The target was a bacterial DUF6985 domain-containing protein.

Target sequence: MTTIVVSYFDGAEVELDEEPDPDAPESAAALASFLALTEADRLLDTRHVFAFYKDYYEEAGKPEWLDAEMGVPQSPADIWDHVTPGPVTVKKGRKEDENWYVVMQAECGWDVERGLMMVWRNGATLTKVGGYNGHLTNVNAYADPALEAVVYKARNPEYTTRIAE

Starting binder sequence: MKTLEELKKEFDEVRKRFAKLREAFVEFVEKYFDDGGDDDAYEAFLPTVDEEERLELRRRYYKLRKEIKEKEKELQ

Folding the sequences together gives this model.
Amino acid sequence: MTTIVVSYFDGAEVELDEEPDPDAPESAAALASFLALTEADRLLDTRHVFAFYKDYYEEAGKPEWLDAEMGVPQSPADIWDHVTPGPVTVKKGRKEDENWYVVMQAECGWDVERGLMMVWRNGATLTKVGGYNGHLTNVNAYADPALEAVVYKARNPEYTTRIAE
Amino acid sequence: MKTLEELKKEFDEVRKRFAKLREAFVEFVEKYFDDGGDDDAYEAFLPTVDEEERLELRRRYYKLRKEIKEKEKELQ
Repeated sequence: MTTIVVSYFDGAEVELDEEPDPDAPESAAALASFLALTEADRLLDTRHVFAFYKDYYEEAGKPEWLDAEMGVPQSPADIWDHVTPGPVTVKKGRKEDENWYVVMQAECGWDVERGLMMVWRNGATLTKVGGYNGHLTNVNAYADPALEAVVYKARNPEYTTRIAE
Repeated sequence: MKTLEELKKEFDEVRKRFAKLREAFVEFVEKYFDDGGDDDAYEAFLPTVDEEERLELRRRYYKLRKEIKEKEKELQ
């Protein structure tokens, strides 16, 4: 079992599920880029994870049971108190997608069943946030090329987030 | 009277069961929703899962999370 130290999550130690493909140096490069991300990068990504929480919260009917379990975040950045980083793997994009993706199977306090999937394109850019479903991109998950820049694809469109412009 | 270590072990067992459920959901998505439709996939998946077992697992998760937090406060 290999563990890595993730500066993005304040030095948390997590399992690396698979070693990078030795025949694909892009795999190791993506992992290296991810390991170079910092807390500041995570804080810049806050809006995506907070949007997932808000979308979930409203879809569930603003439930008192969730407020009792998590409390009510006083600011968007407080959402990170309810995220637990988890195992990481590096995967190649589908078909003609030449990117490599770093995937974390995190957990979150609001959707304990589906968890929190976080995906960084080439290890550098958070490009997908949501419940774990196995797709590396929103383009594939929804069969929609227009979603390339979308990070959290919300049920309520007001909560949909995009890569920073 | 369970110790913090025993509670954490039980909590990890519950977390592993959820991980298995997620793995099953990924396989379901690959089979039935590989070409999109992700918004509806989980609702379509749920009938394939034992509902009583799933709801009990959710109940155990929240109960253990609370008990662990309370135990950690006691041991400060």

All structures and effects of sequence changes described here were inferred from computational predictions rather than measured.

The first variant made the replacement D34S in the loop after the binder's first helix, where the aspartate formed a salt bridge with target R94. Carrying D34S, the binder was predicted to bind better than the starting design. The serine hydrogen-bonded to R94 through its backbone, so a small, neutral residue may have suited the loop's shape better than a charged one. This variant became the parent sequence.

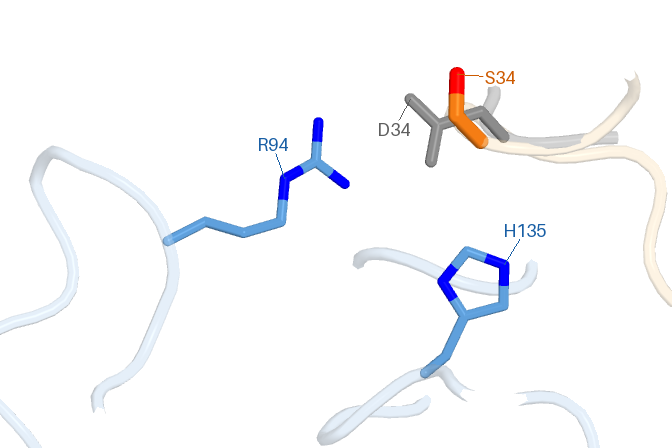
D34S near target R94 and H135, with the old side chain gray, the new one orange and target residues blue. Dashes in these pictures mark polar contacts in a single prediction; the text goes by what most predictions agree on, which may be fewer bonds.

Next came V26L in helix 1, F33Q in the loop and D39T in helix 2. The original residues contacted target G134, H135 and Y142, respectively. This variant was predicted to be a far weaker binder than the parent sequence. L26 shifted to target Y132 and T39 stayed against Y142, but Q33 only grazed H135, and binder S34 lost its bond to R94. The loop's grip had apparently loosened, though no single replacement could be blamed.

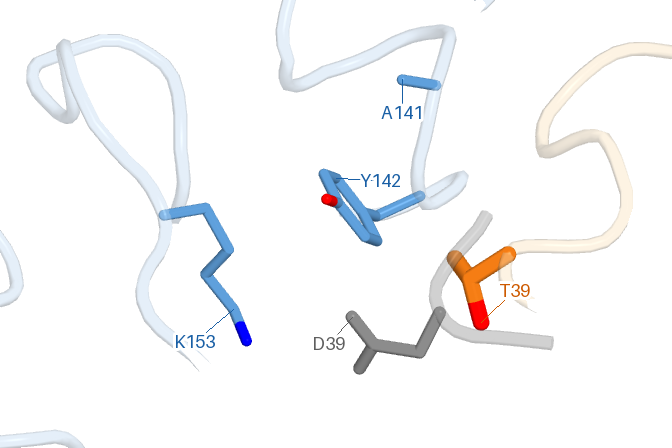
D39T with target A141, Y142 and K153.

Y62F removed a hydroxyl from a helix 3 ring that rested against target W65, E69 and V112. Predicted binding held steady. Phenylalanine kept the same neighbors, suggesting that the ring did the packing and the hydroxyl added little.

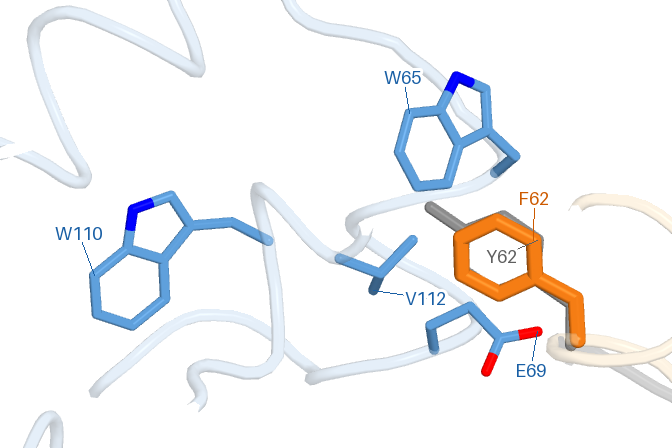
Y62F with target W65, E69, W110 and V112.

G37M added a side chain to a loop glycine whose backbone hydrogen-bonded to that of target A141. With G37M, the binder was expected to bind like the parent sequence. Methionine kept the bond and lay against target N133, A141 and Y142, while binder F25 lost contact with Y132, and V29 and F33 with H135. Gains and losses may have canceled.

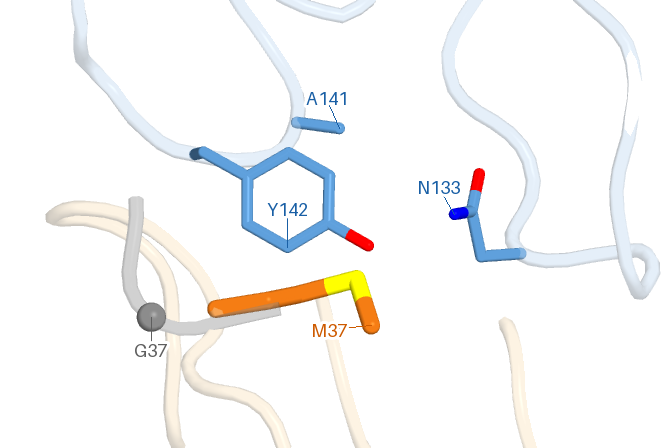
G37M with target N133, A141 and Y142.

E30L replaced a helix 1 glutamate that had no lasting contact with the target. The E30L variant was no different from the parent sequence in predicted binding. Leucine only brushed target G134, probably burying too little surface to matter, and binder G37 lost its bond to A141 at no evident cost.

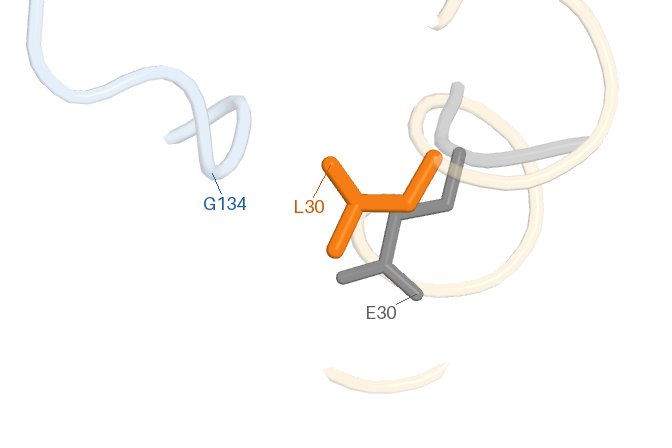
E30L with target G134.

The next variant combined D12N and F18L in helix 1 with Y62F. D12 had no regular partner, F18 lay against target V112 and E113, and Y62 against W65, E69 and V112. The computed verdict was weaker binding. N12 stayed clear and F62 kept its contacts, but L18 scarcely reached V112, and binder G37 and D38 lost hold of target A141 as G36 bonded to it. Thinner packing or the shifted loop could have been responsible.

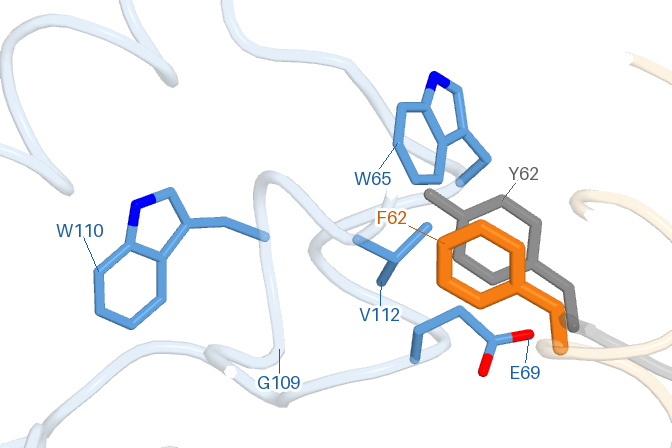
Y62F with target W65, E69, G109, W110 and V112.

V29Y, G36V and D39L were then made together. Binder V29 touched target H135, G36 made a backbone hydrogen bond with N140, and D39 lay against Y142. Carrying these replacements, the binder was predicted to bind far worse than the parent sequence. Y29 added a hydrogen bond to the backbone of target A141, but V36 lost the N140 bond, L39 moved to R155, and binder F33 and S34 lost their backbone bonds. Glycine allows turns that branched valine resists, so loop strain was one possible cause.

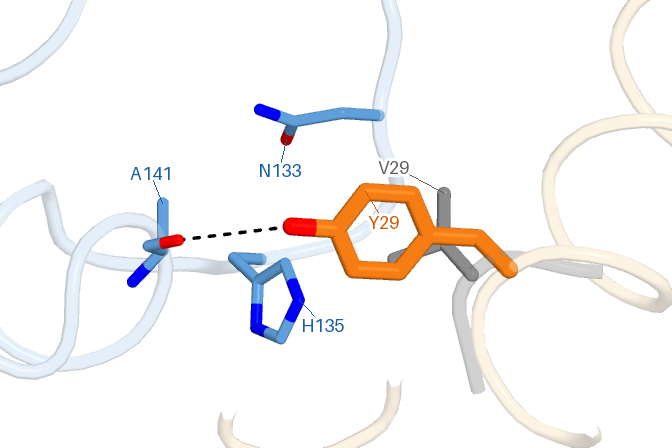
V29Y with target N133, H135 and A141.

R58N shortened a helix 3 arginine that lay against target E113 and formed a salt bridge with it. The R58N variant was modelled as a weaker binder than the parent sequence. Asparagine still hydrogen-bonded to E113, but binder R65 and K69 lost their bonds to the backbone of target G109 and E69. Arginine's length may have helped seat the whole helix.

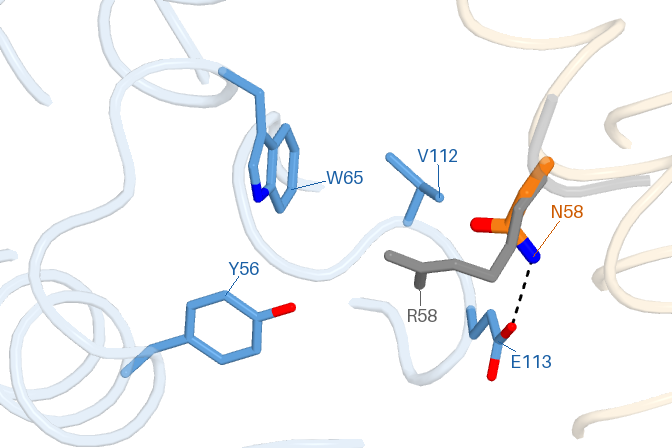
R58N with target Y56, W65, V112 and E113.

R15K, in helix 1, was combined with G37L and Y62F. R15 formed a salt bridge with target E107, G37 bonded to A141, and Y62 rested on W65, E69 and V112. Predicted binding was essentially unchanged. K15 hardly reached E107, but binder R22 took up that salt bridge, perhaps compensating. L37 behaved much as methionine had, and F62 kept its neighbors.

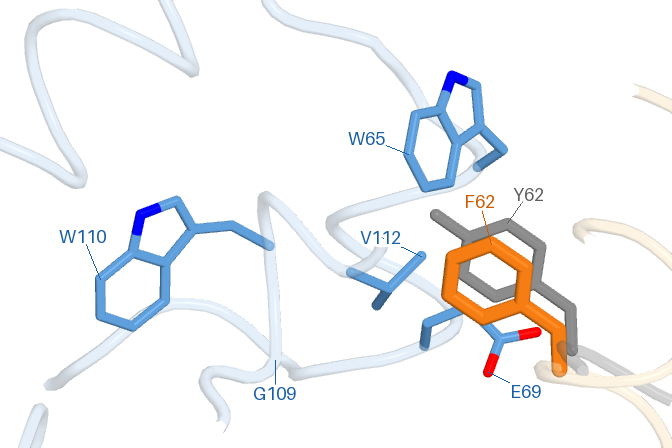
Y62F with target W65, E69, G109, W110 and V112.

Another variant joined D38V and Y42W in helix 2 with K69R in helix 3. D38 hydrogen-bonded to target N133 and sat against A141 and Y142. Y42 hydrogen-bonded to target E113 and touched R114, while K69 bonded to the backbone of target E69. With these replacements, the binder was predicted to bind better than the parent sequence.

Valine gave up the N133 hydrogen bond but kept the packing and a backbone bond to A141, plausibly avoiding the cost of partly burying a charge. Tryptophan spread its larger ring over E113 and R114, and R69 formed a salt bridge with target E69. Any of these could have contributed, and all were carried forward in the new parent sequence.

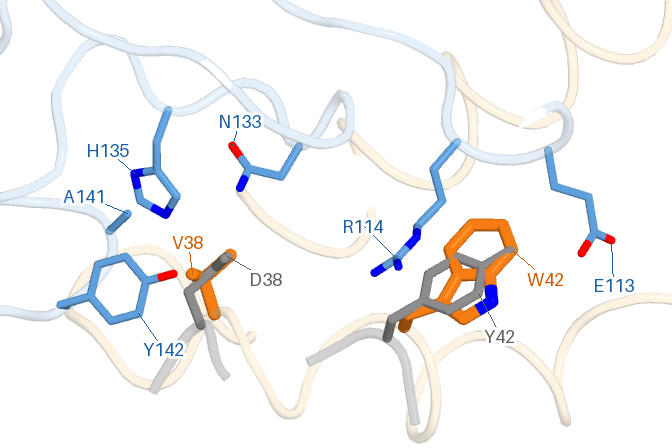
D38V and Y42W with target E113, R114, N133, H135, A141 and Y142.

E56A replaced a helix 3 glutamate with no persistent target contact. The E56A variant matched the parent sequence in computed binding. Alanine also stayed clear of the target and suits a helix, which probably explained the tolerance.

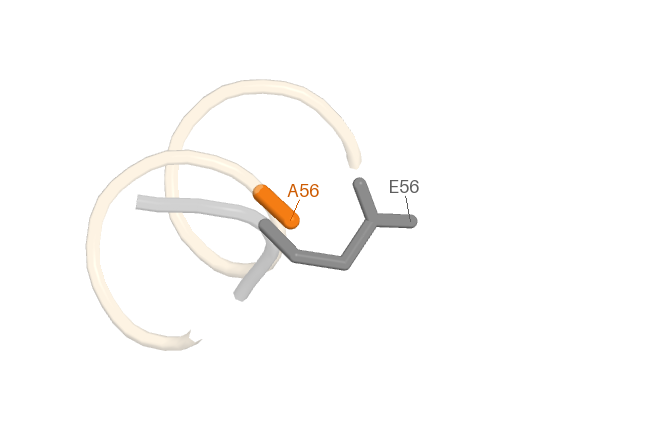
E56A, with no target residue close enough to be drawn.

F33I, W42F and R58K came next. The backbone of F33 bonded to target H135, W42 covered E113 and R114, and R58 paired with E113. Predicted binding worsened sharply. I33 left the target, F42 retained only R114, and K58 turned toward target W65. Binder R22 also lost its bond to E113, and S34 and D35 released R94. The damage probably reflected a weakened hold around E113, at the loop, or both.

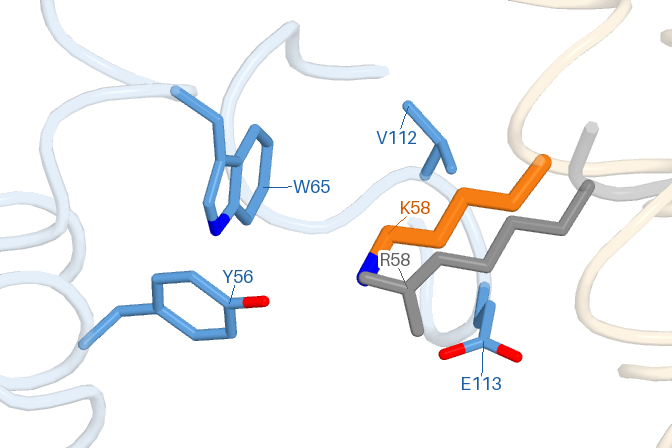
R58K with target Y56, W65, V112 and E113.

E30L was tried again in the current parent sequence, where the glutamate still lacked a stable partner. Carrying E30L, the binder was predicted to bind about as well as before. Leucine now rested against target G134, but this small contact apparently offered little.

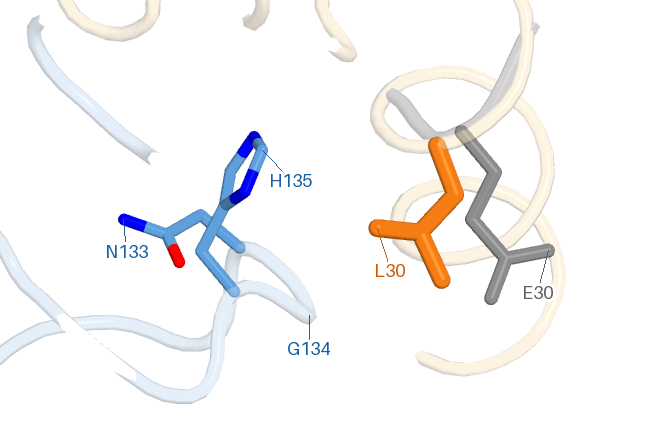
E30L with target N133, G134 and H135.

F18L was then made alone, replacing a ring that now lay against target E113. The F18L variant was indistinguishable from the parent sequence in modelled binding. Leucine kept that contact, although binder R22 lost its bond to the E113 backbone. A ring therefore seemed unnecessary here, and the earlier decline with F18L may have depended on the accompanying replacements or the older parent sequence.

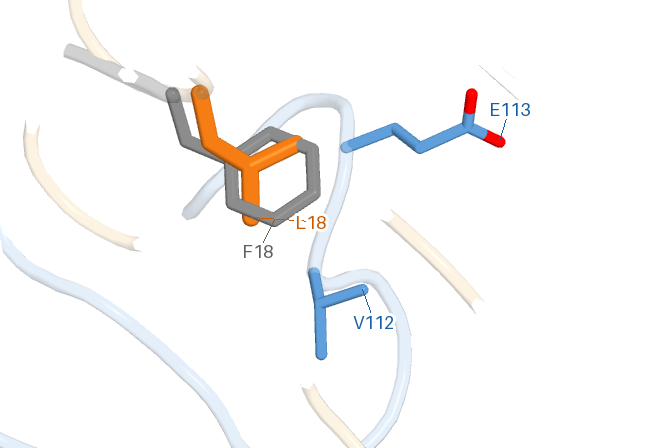
F18L with target V112 and E113.

D39E lengthened an aspartate that touched and hydrogen-bonded to both target Y142 and R155. The predicted verdict was no change in binding. Glutamate kept only the packing against Y142, suggesting that those hydrogen bonds contributed little.

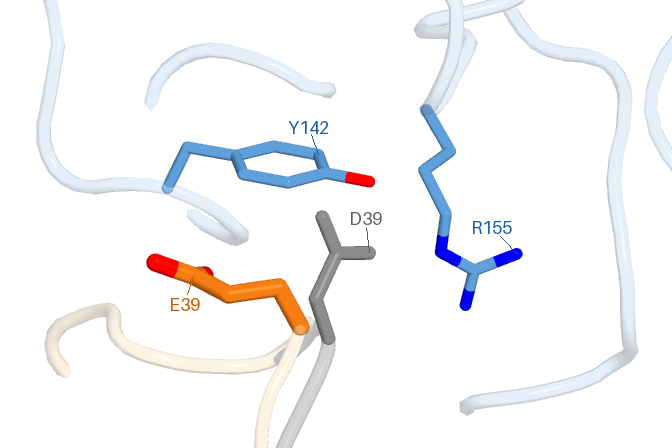
D39E with target Y142 and R155.

R22Y replaced a helix 1 arginine that hydrogen-bonded to the backbone of target V112, E113 and R114 and lay against R114 and Y132. With R22Y, the binder was expected to bind worse than the parent sequence. Tyrosine touched target Q105, E113 and R114 but kept only the V112 bond. Arginine can donate hydrogen bonds to several backbone carbonyls at once, which a lone hydroxyl probably could not match.

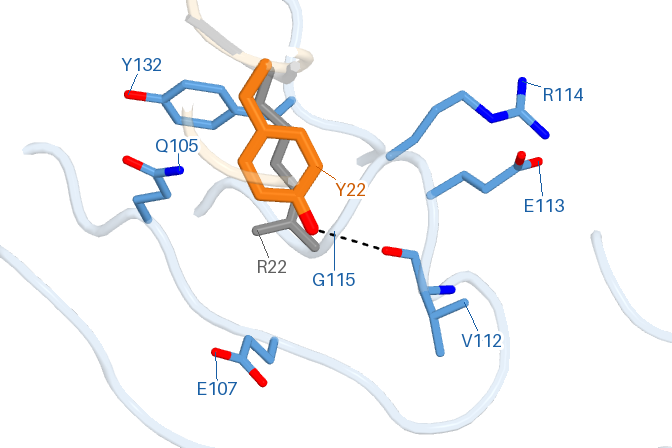
R22Y with target Q105, E107, V112, E113, R114, G115 and Y132.

R65K changed a helix 3 arginine that formed a salt bridge with target E69 and bonded to the G109 backbone. The R65K variant was predicted to bind much like the parent sequence. Lysine only skimmed G109, and binder R58 lost its salt bridge, while F18 gained contact with target V112. Neither salt bridge seemed essential, so the earlier cost of R58N probably involved more than charge pairing.

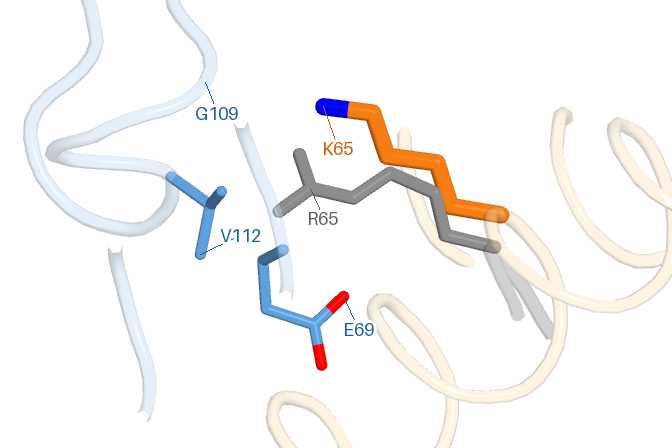
R65K with target E69, G109 and V112.

R22G, F33N and R65K were combined, changing the residues bonded to target V112 through R114, to H135, and to E69 and G109, respectively. Computed binding worsened. G22 was barely within reach of target Y132, N33 left the target, K65 only grazed G109, and binder S34 and D35 again released R94. Since R65K alone had been tolerated, the likelier causes were the missing arginine at 22 and the disturbed loop.

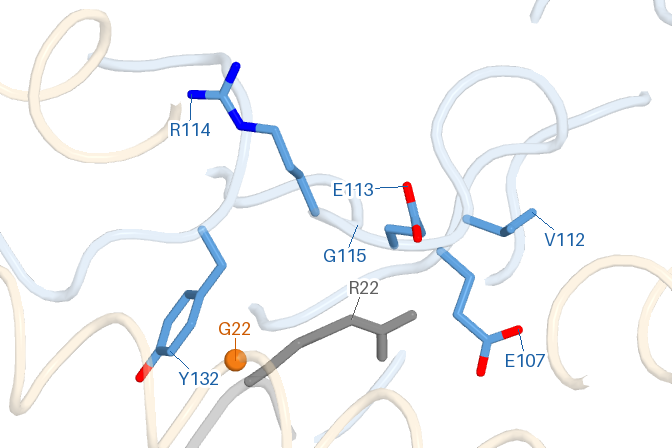
R22G with target E107, V112, E113, R114, G115 and Y132.

The best design overall carried D34S, D38V, Y42W and K69R. It was predicted to bind better than the starting design, with a confidently modelled interface.

Final binder sequence: MKTLEELKKEFDEVRKRFAKLREAFVEFVEKYFSDGGVDDAWEAFLPTVDEEERLELRRRYYKLRKEIREKEKELQ

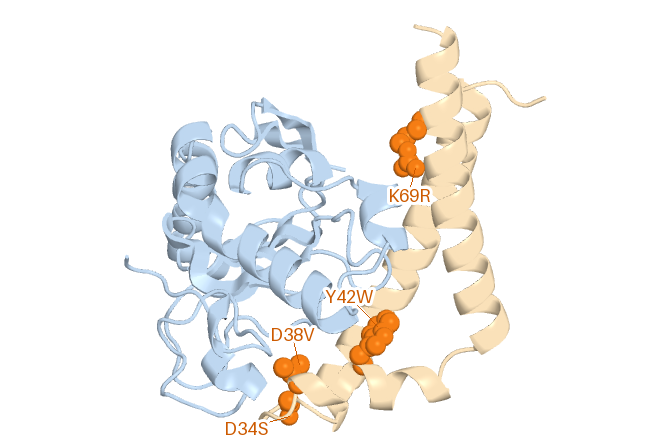
The final complex, with the target pale blue, the binder pale orange and side chains that differ from the start as orange spheres.

Against this target, the predictions favored a binder that gripped the loop from V112 to R114, with arginine at binder position 22 reaching its backbone and arginine at 58 beside E113. An aromatic ring at 62, with or without a hydroxyl, suited target W65 and V112. Valine at 38 against target N133, A141 and Y142, tryptophan at 42 over E113 and R114, and arginine at 69 facing target E69 were favored as a set.

The predictions also favored serine over aspartate at binder position 34, in a loop whose backbone met target R94, H135, N140 and A141. Every variant that replaced F33 or G36 fared worse, although always alongside other replacements, so keeping both was the cautious choice. Extra hydrophobic bulk at 30 or 37 brought no predicted gain. The main things to avoid were giving up the arginines at 22 and 58 and pulling the binder's loop away from target R94.